Side-chain replacements in an antibody Fv modelled against an Orbaceae acylphosphatase

The site on this Orbaceae acylphosphatase posed a mixed chemical problem. A binder had to accommodate polar strand backbone, greasy side chains and charged helical residues within one surface. All effects reported here were computed from the interfaces of predicted structures, and none was measured.

Target sequence: MPTIQHSNTHSCIVMHIVGRVQGVGFRFFTYQKAKSLNLSGYVKNLDNGDVEIVACGKINQVEALIEWIKQGGPASANITHYSVKQIQLHEHYTSFNVKY

Starting antibody Fv, the initial lead: VH: QVQLVQSGAEVKKPGASVKVSCKASGYTLNFQAISWVRQAPGQGIEWMGWILPYSGTTNYAQKVQGRVTMTTDRSTSTAYMDLRSLRSDDTAVYYCARGGFWYSVTGGITIDMDVWGQGTTVTVSS VL: DVVMTQSPLSLPVTLGQPASISCRSSQSLLNIYGNFDLNWFQQRPGQSPRRLIYKASNRDSGVPDRFSGSGSGTDFTLKISRVEAEDVGFYYCMQDLYEHKTFGGGTKVEIK

The predicted pose of the binder on its target:
């Protein structure tokens, strides 16, 4: 009997992170945090100096990532603004990667 | 395909309460903000407030502060707007809308409204 | 709260001709990116509002390119380059820079 995965237990978000967030190890620490939370997706520097995070996983663990960002994320970064939007991805991520 | 489906029309007497529901289909409400607005007959759009289902945080327009409660039920992907002590000038079409949110360390929270429900007509008459 | 003032309140237009709607805010809508948090909504008769423009000048998905937004600071404009019959209805600006969102009073576009 196949395991049925309800959409209510697994969710994807995109976050846009603004501040002093490039050149400070942000992607590395986000990668480590996301792996510790068993999230899939990616973290990527944007051309305008911001960071993009796509994170998919169990709702509680996606919430933990958001909370980590709310508390300031990596100690080396200075986050001034962030956004959260729930997304539907047709693409299945099996791991969390740093994207260039 | 994402839709917001609202509960049906309601007729109420002054002093009563109304609770309008807004159900998301196509995905859950977990990480989207829900805003509520209303439009009186022949009038423009008035913002009533928003709720973040993620945290339960709410923000209400001053004109309805103290009379409105916005809630969510994550298990049914449904948002609710409960307006109490109804008056005839509460007669309107009530809309829910969803979108992402933005947080600023130096400012407050702002909310997008990119998907709208079909509206719920509430009539308050004696 | 930020007051949003639209003009005109009524805009009779001829099919195929341009139309322009003005919106003025009581406070600057400049955000941290140097953009303006001003949105335009269309409400066709009997329908719910639909977002046309966000951040003053960006068309939402599926919005025809005859719609354009412009402006800065406190003064913003929605233009329809060639009005079509389906464009009849009400148009509203809305600011979302501040927590208490506010709409303009609306502009009725109708075919004369």

Residues were numbered sequentially along each chain.

Heavy-chain Y27->T + L29->F + F31->L was expected to weaken the complex greatly. In the lead's CDR-H1, Y27 had rested against target Q86 and Q88, L29 had grazed Q86, and F31 had covered a largely hydrophobic patch around target I13, I59, V62 and I66. The candidate could not be placed reliably, so the consequences of the individual replacements were unresolved.

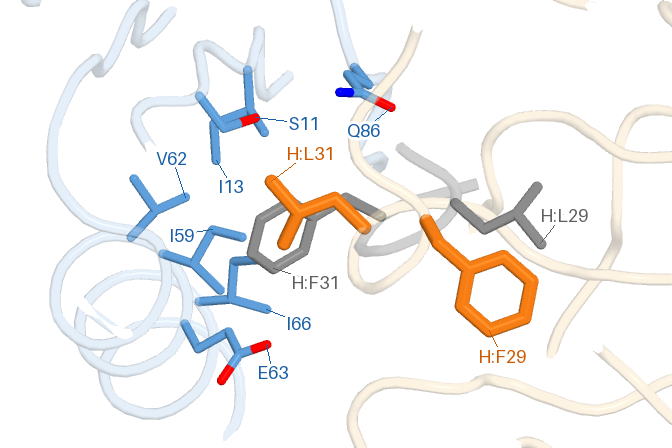
Heavy-chain F31->L and L29->F near target I13, I59, V62 and I66, with old side chains gray, new ones orange and target residues blue. These views use one predicted model apiece and draw its polar contacts as dashes; the text counts only contacts that most of the models share.

With heavy-chain S104->P, the complex was predicted to be far less stable. This CDR-H3 serine had hydrogen-bonded to target H81, between two residues that paired with the target's backbone. No dependable binding geometry emerged. Proline lacks an amide hydrogen and restricts the backbone, so it may have disrupted the neighbouring pairing.

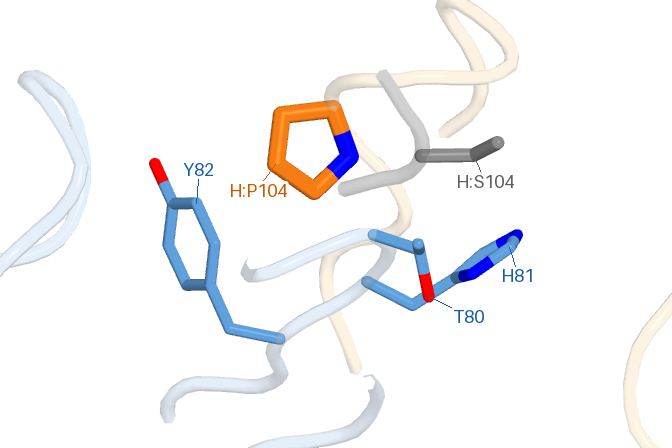
Heavy-chain S104->P, laid onto the earlier design's pose, beside target T80, H81 and Y82.

By the model's reckoning, heavy-chain Q32->Y made a much weaker binder than the current lead. The CDR-H1 glutamine had lain against target Q86, and the tyrosine candidate's placement was uncertain. The ring may have been hard to accommodate among the surrounding residues of this particular design.

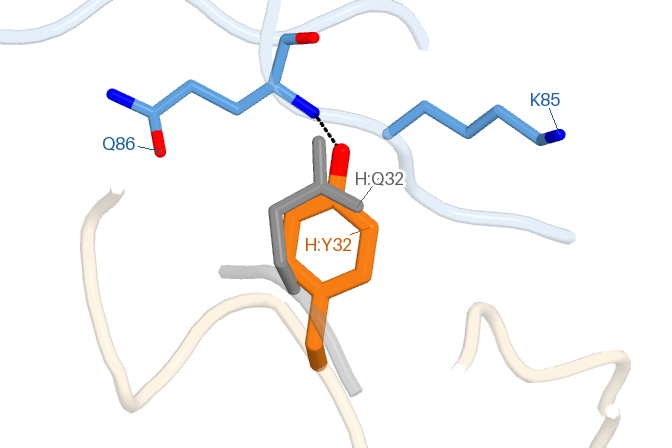
Heavy-chain Q32->Y near target K85 and Q86.

The interface with heavy-chain F31->L + Y103->I and light-chain I32->L was likely worse than the current lead's. Heavy-chain L31 reached only target I13, V62 and Q86, and lost the backbone hydrogen bond to Q86. Heavy-chain I103 kept its backbone pairing with target Y82, while light-chain L32 lost contact with target H81. Reduced coverage of the hydrophobic patch was a plausible cause, though not an isolated one.

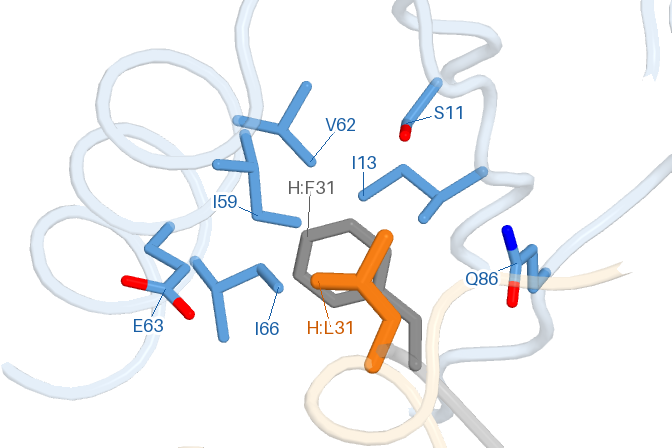
Heavy-chain F31->L among target I13, I59, V62, I66 and Q86.

Modelling placed heavy-chain Y54->F + S104->W and light-chain Y33->F below the current lead. Each replacement removed a hydroxyl, and hydrogen bonds disappeared from heavy-chain Y54 to the target E63 backbone, from heavy-chain S104 to target H81, and from light-chain Y33 to target H16 and D50. The antibody bound in a different orientation, with light-chain F33 against target I66 and V84. These polar groups may together have helped fix the original arrangement.

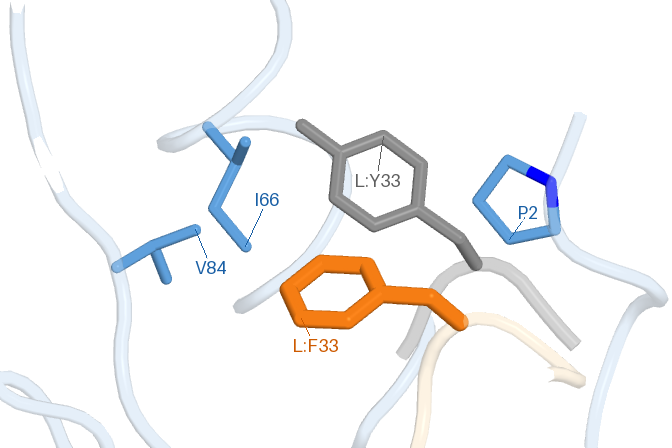
Light-chain Y33->F near target I66 and V84, with the old binder laid onto the new pose.

Per the model, heavy-chain R98->T probably enhanced recognition, and this candidate became the current lead. Neither residue, at the base of CDR-H3, made steady contact with the target. Heavy-chain Y27 gained a hydrogen bond to the target Q86 backbone, and light-chain Y33 engaged target H81 as heavy-chain S104 released it. The benefit appeared indirect, perhaps through loop adjustment or removal of a positive charge near target K85.

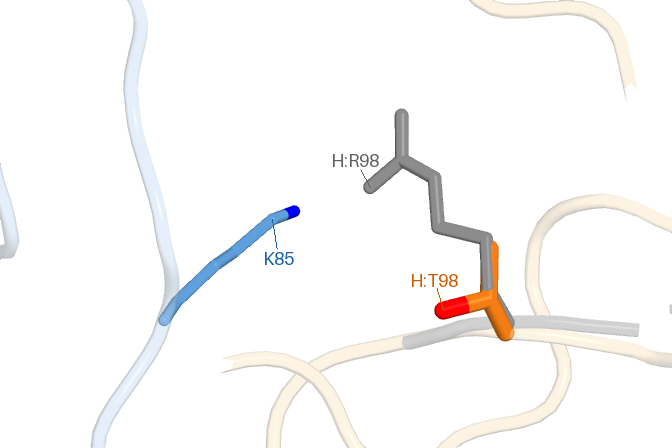
Heavy-chain R98->T near target K85.

Heavy-chain F31->M was expected to weaken the complex. Methionine retained much of the patch but missed target S11 and I66, and heavy-chain Y27 and T28 each lost a hydrogen bond to target Q86. This single replacement suggested that a broad, rigid ring filled the site better than a flexible chain, consistent with leucine's reduced reach.

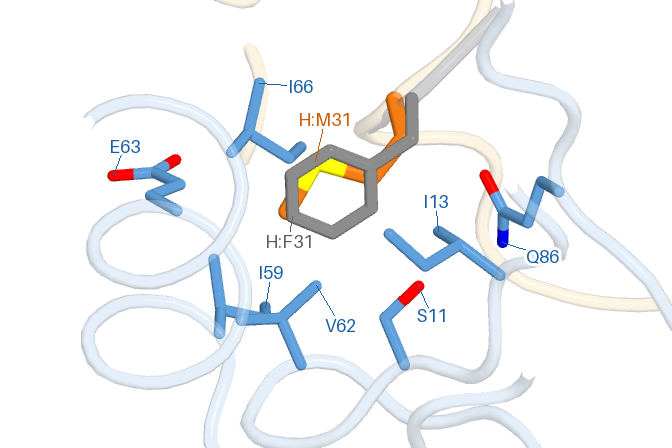
Heavy-chain F31->M among target S11, I13, I59, V62 and I66.

With heavy-chain Q32->S + P53->V + I109->Y, the complex was predicted to be more stable, and all three replacements were carried forward. In CDR-H3, Y109 hydrogen-bonded to target K70, whereas isoleucine had made no steady contact. Heavy-chain S32 gave up glutamine's hydrogen bond to the target Q86 backbone, and CDR-H2 position 53 remained out of contact. A hydroxyl suits lysine's amino group, but that bond's contribution could not be separated from the other changes.

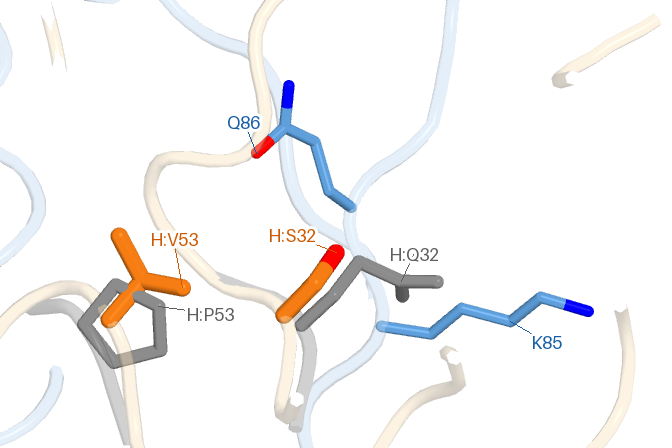
Heavy-chain Q32->S and P53->V, with target K85 and Q86.

By the model's reckoning, heavy-chain F101->V + Y103->W + Y109->F bound far more weakly than the current lead. Backbone pairing with target V84 and Y82 survived, but V101 no longer packed against V84, and neither W103 nor F109 reached target K70. The salt bridge from heavy-chain framework R74 to target E63 also vanished. Backbone pairing alone was evidently not enough to preserve the modelled interface.

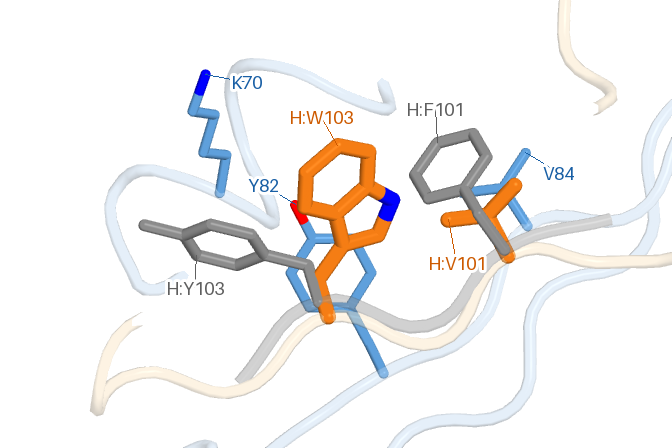
Heavy-chain Y103->W and F101->V beside target K70, Y82 and V84.

The interface with heavy-chain T28->Q + W102->Y + D114->N was likely much worse than the current lead's. In CDR-H3, W102 had spanned target H16, V18, H81, Y82 and S83, whereas tyrosine touched only S83. Heavy-chain Q28 traded a hydrogen bond to the target S7 backbone for contact with target N8, and N114 lost a marginal contact with target K85. Loss of the wide indole surface was the most conspicuous change, although it was not tested alone.

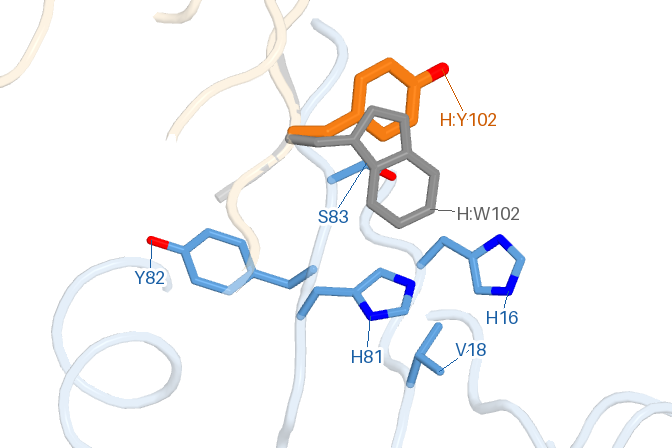
Heavy-chain W102->Y beside target H16, V18, H81, Y82 and S83.

Modelling placed heavy-chain G100->D below the current lead. This CDR-H3 glycine had only skimmed target V84 and K85, and aspartate lay against K85 without forming a salt bridge. Heavy-chain Y54 and S104 gained hydrogen bonds to target E67 and H81, respectively, so the contacts did not explain the decline. Shielding a carboxylate from water without pairing its charge may have been costly.

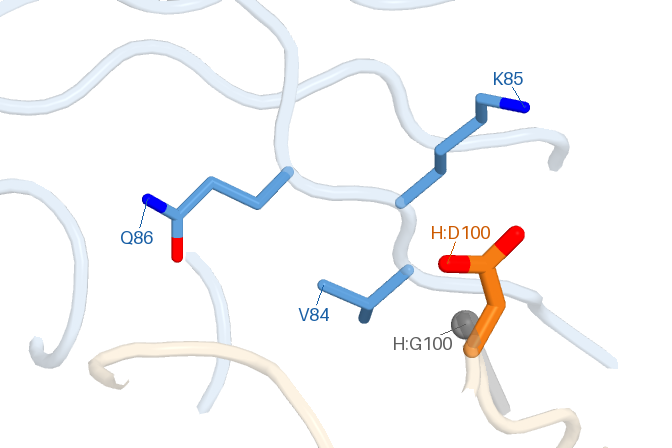
Heavy-chain G100->D near target V84, K85 and Q86.

Per the model, heavy-chain N30->L + F31->M + W102->H probably impaired recognition. Leucine kept the contact with target I59 but could not reproduce asparagine's hydrogen bonds to target S7 and S11. Methionine again missed target S11 and I66, and histidine reached only target H81 and S83. Both aromatic positions thus covered less surface, although F31->M had been unfavorable even alone.

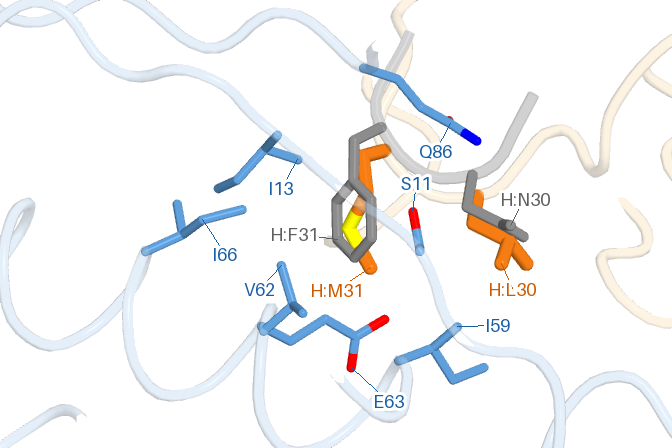
Heavy-chain F31->M and N30->L near target S11, I13, I59 and I66.

Heavy-chain S55->N was expected to leave the complex essentially unchanged, and it was not retained. Neither small polar residue at this CDR-H2 position made steady contact with the target.

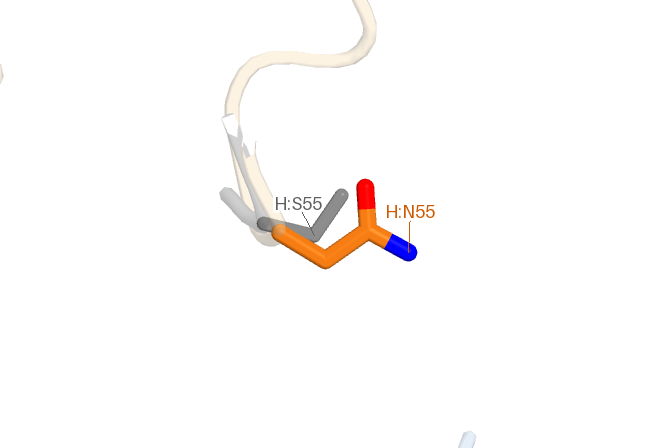
Heavy-chain S55->N, with no target residue close enough to be drawn.

With heavy-chain T28->L and light-chain D37->N + K101->L, the complex was predicted to be more stable, and this candidate became the current lead. Heavy-chain L28 exchanged threonine's contacts with target S7 for packing against target H6, T9 and I59, while keeping its backbone hydrogen bond to target Q86. Both light-chain replacements removed charges from positions without steady target contact. Elsewhere, heavy-chain S104 regained target H81 and light-chain I32 reached target V18, while contacts with target Q88 were lost. Leucine plausibly extended the hydrophobic packing around I59, but the gain belonged to the combination.

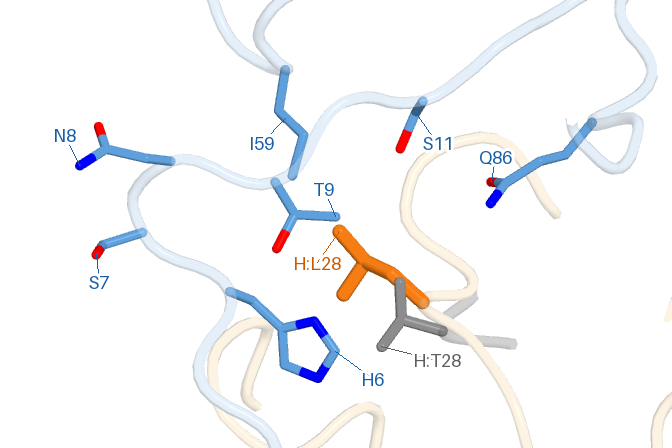
Heavy-chain T28->L among target H6, S7, T9, I59 and Q86.

By the model's reckoning, heavy-chain S32->Y + G100->S and light-chain Y33->H bound about as well as the current lead, which was kept. Heavy-chain Y32 rested against target Q86, and heavy-chain S100 against target K85. Light-chain H33 preserved the hydrogen bond to target D50 but not the packing. Tyrosine at heavy-chain position 32 was tolerated here, unlike in the starting design, which suggested that its effect depended on the surrounding sequence.

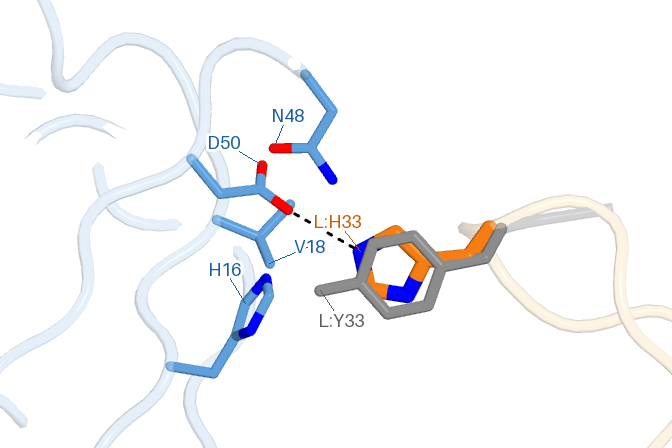
Light-chain Y33->H near target H16, V18, N48 and D50.

The best design overall carried heavy-chain T28->L + Q32->S + P53->V + R98->T + I109->Y and light-chain D37->N + K101->L. Its interface was confidently modelled and was predicted to be far better than that of the starting antibody.

Final sequence: VH: QVQLVQSGAEVKKPGASVKVSCKASGYLLNFSAISWVRQAPGQGIEWMGWILVYSGTTNYAQKVQGRVTMTTDRSTSTAYMDLRSLRSDDTAVYYCATGGFWYSVTGGYTIDMDVWGQGTTVTVSS VL: DVVMTQSPLSLPVTLGQPASISCRSSQSLLNIYGNFNLNWFQQRPGQSPRRLIYKASNRDSGVPDRFSGSGSGTDFTLKISRVEAEDVGFYYCMQDLYEHLTFGGGTKVEIK

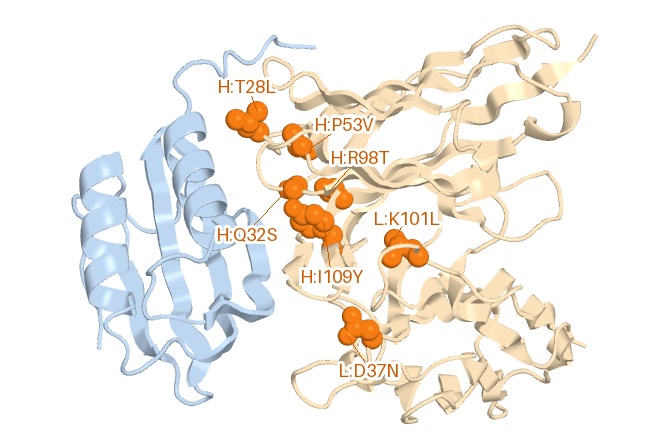
The whole final complex, with the target pale blue, the binder pale orange and side chains that differ from the start as orange spheres.

The predictions favored a binder that paired heavy-chain positions 101, 103 and 105 with the backbone of target V84, Y82 and T80, while CDR-H1 hydrogen-bonded to target Q86. Broad aromatic side chains carried the packing: heavy-chain F31 on the patch around target I13, I59, V62 and I66, F101 on target V84, and W102 across target V18 and H81 to S83. The support was most direct for F31, which was replaced alone. An aliphatic residue at heavy-chain 28 suited the edge of the patch.

The favored designs also supplied polar partners: heavy-chain Y109 for target K70, Y54 for target E67, R74 for target E63, and a hydrogen-bonding ring at light-chain 33 for target D50. Threonine was preferred to arginine at heavy-chain 98, despite making no steady contact. The predictions argued against proline at heavy-chain 104, aspartate at heavy-chain 100, smaller or more flexible substitutes for the main aromatic residues, and stripping several interface hydroxyls at once.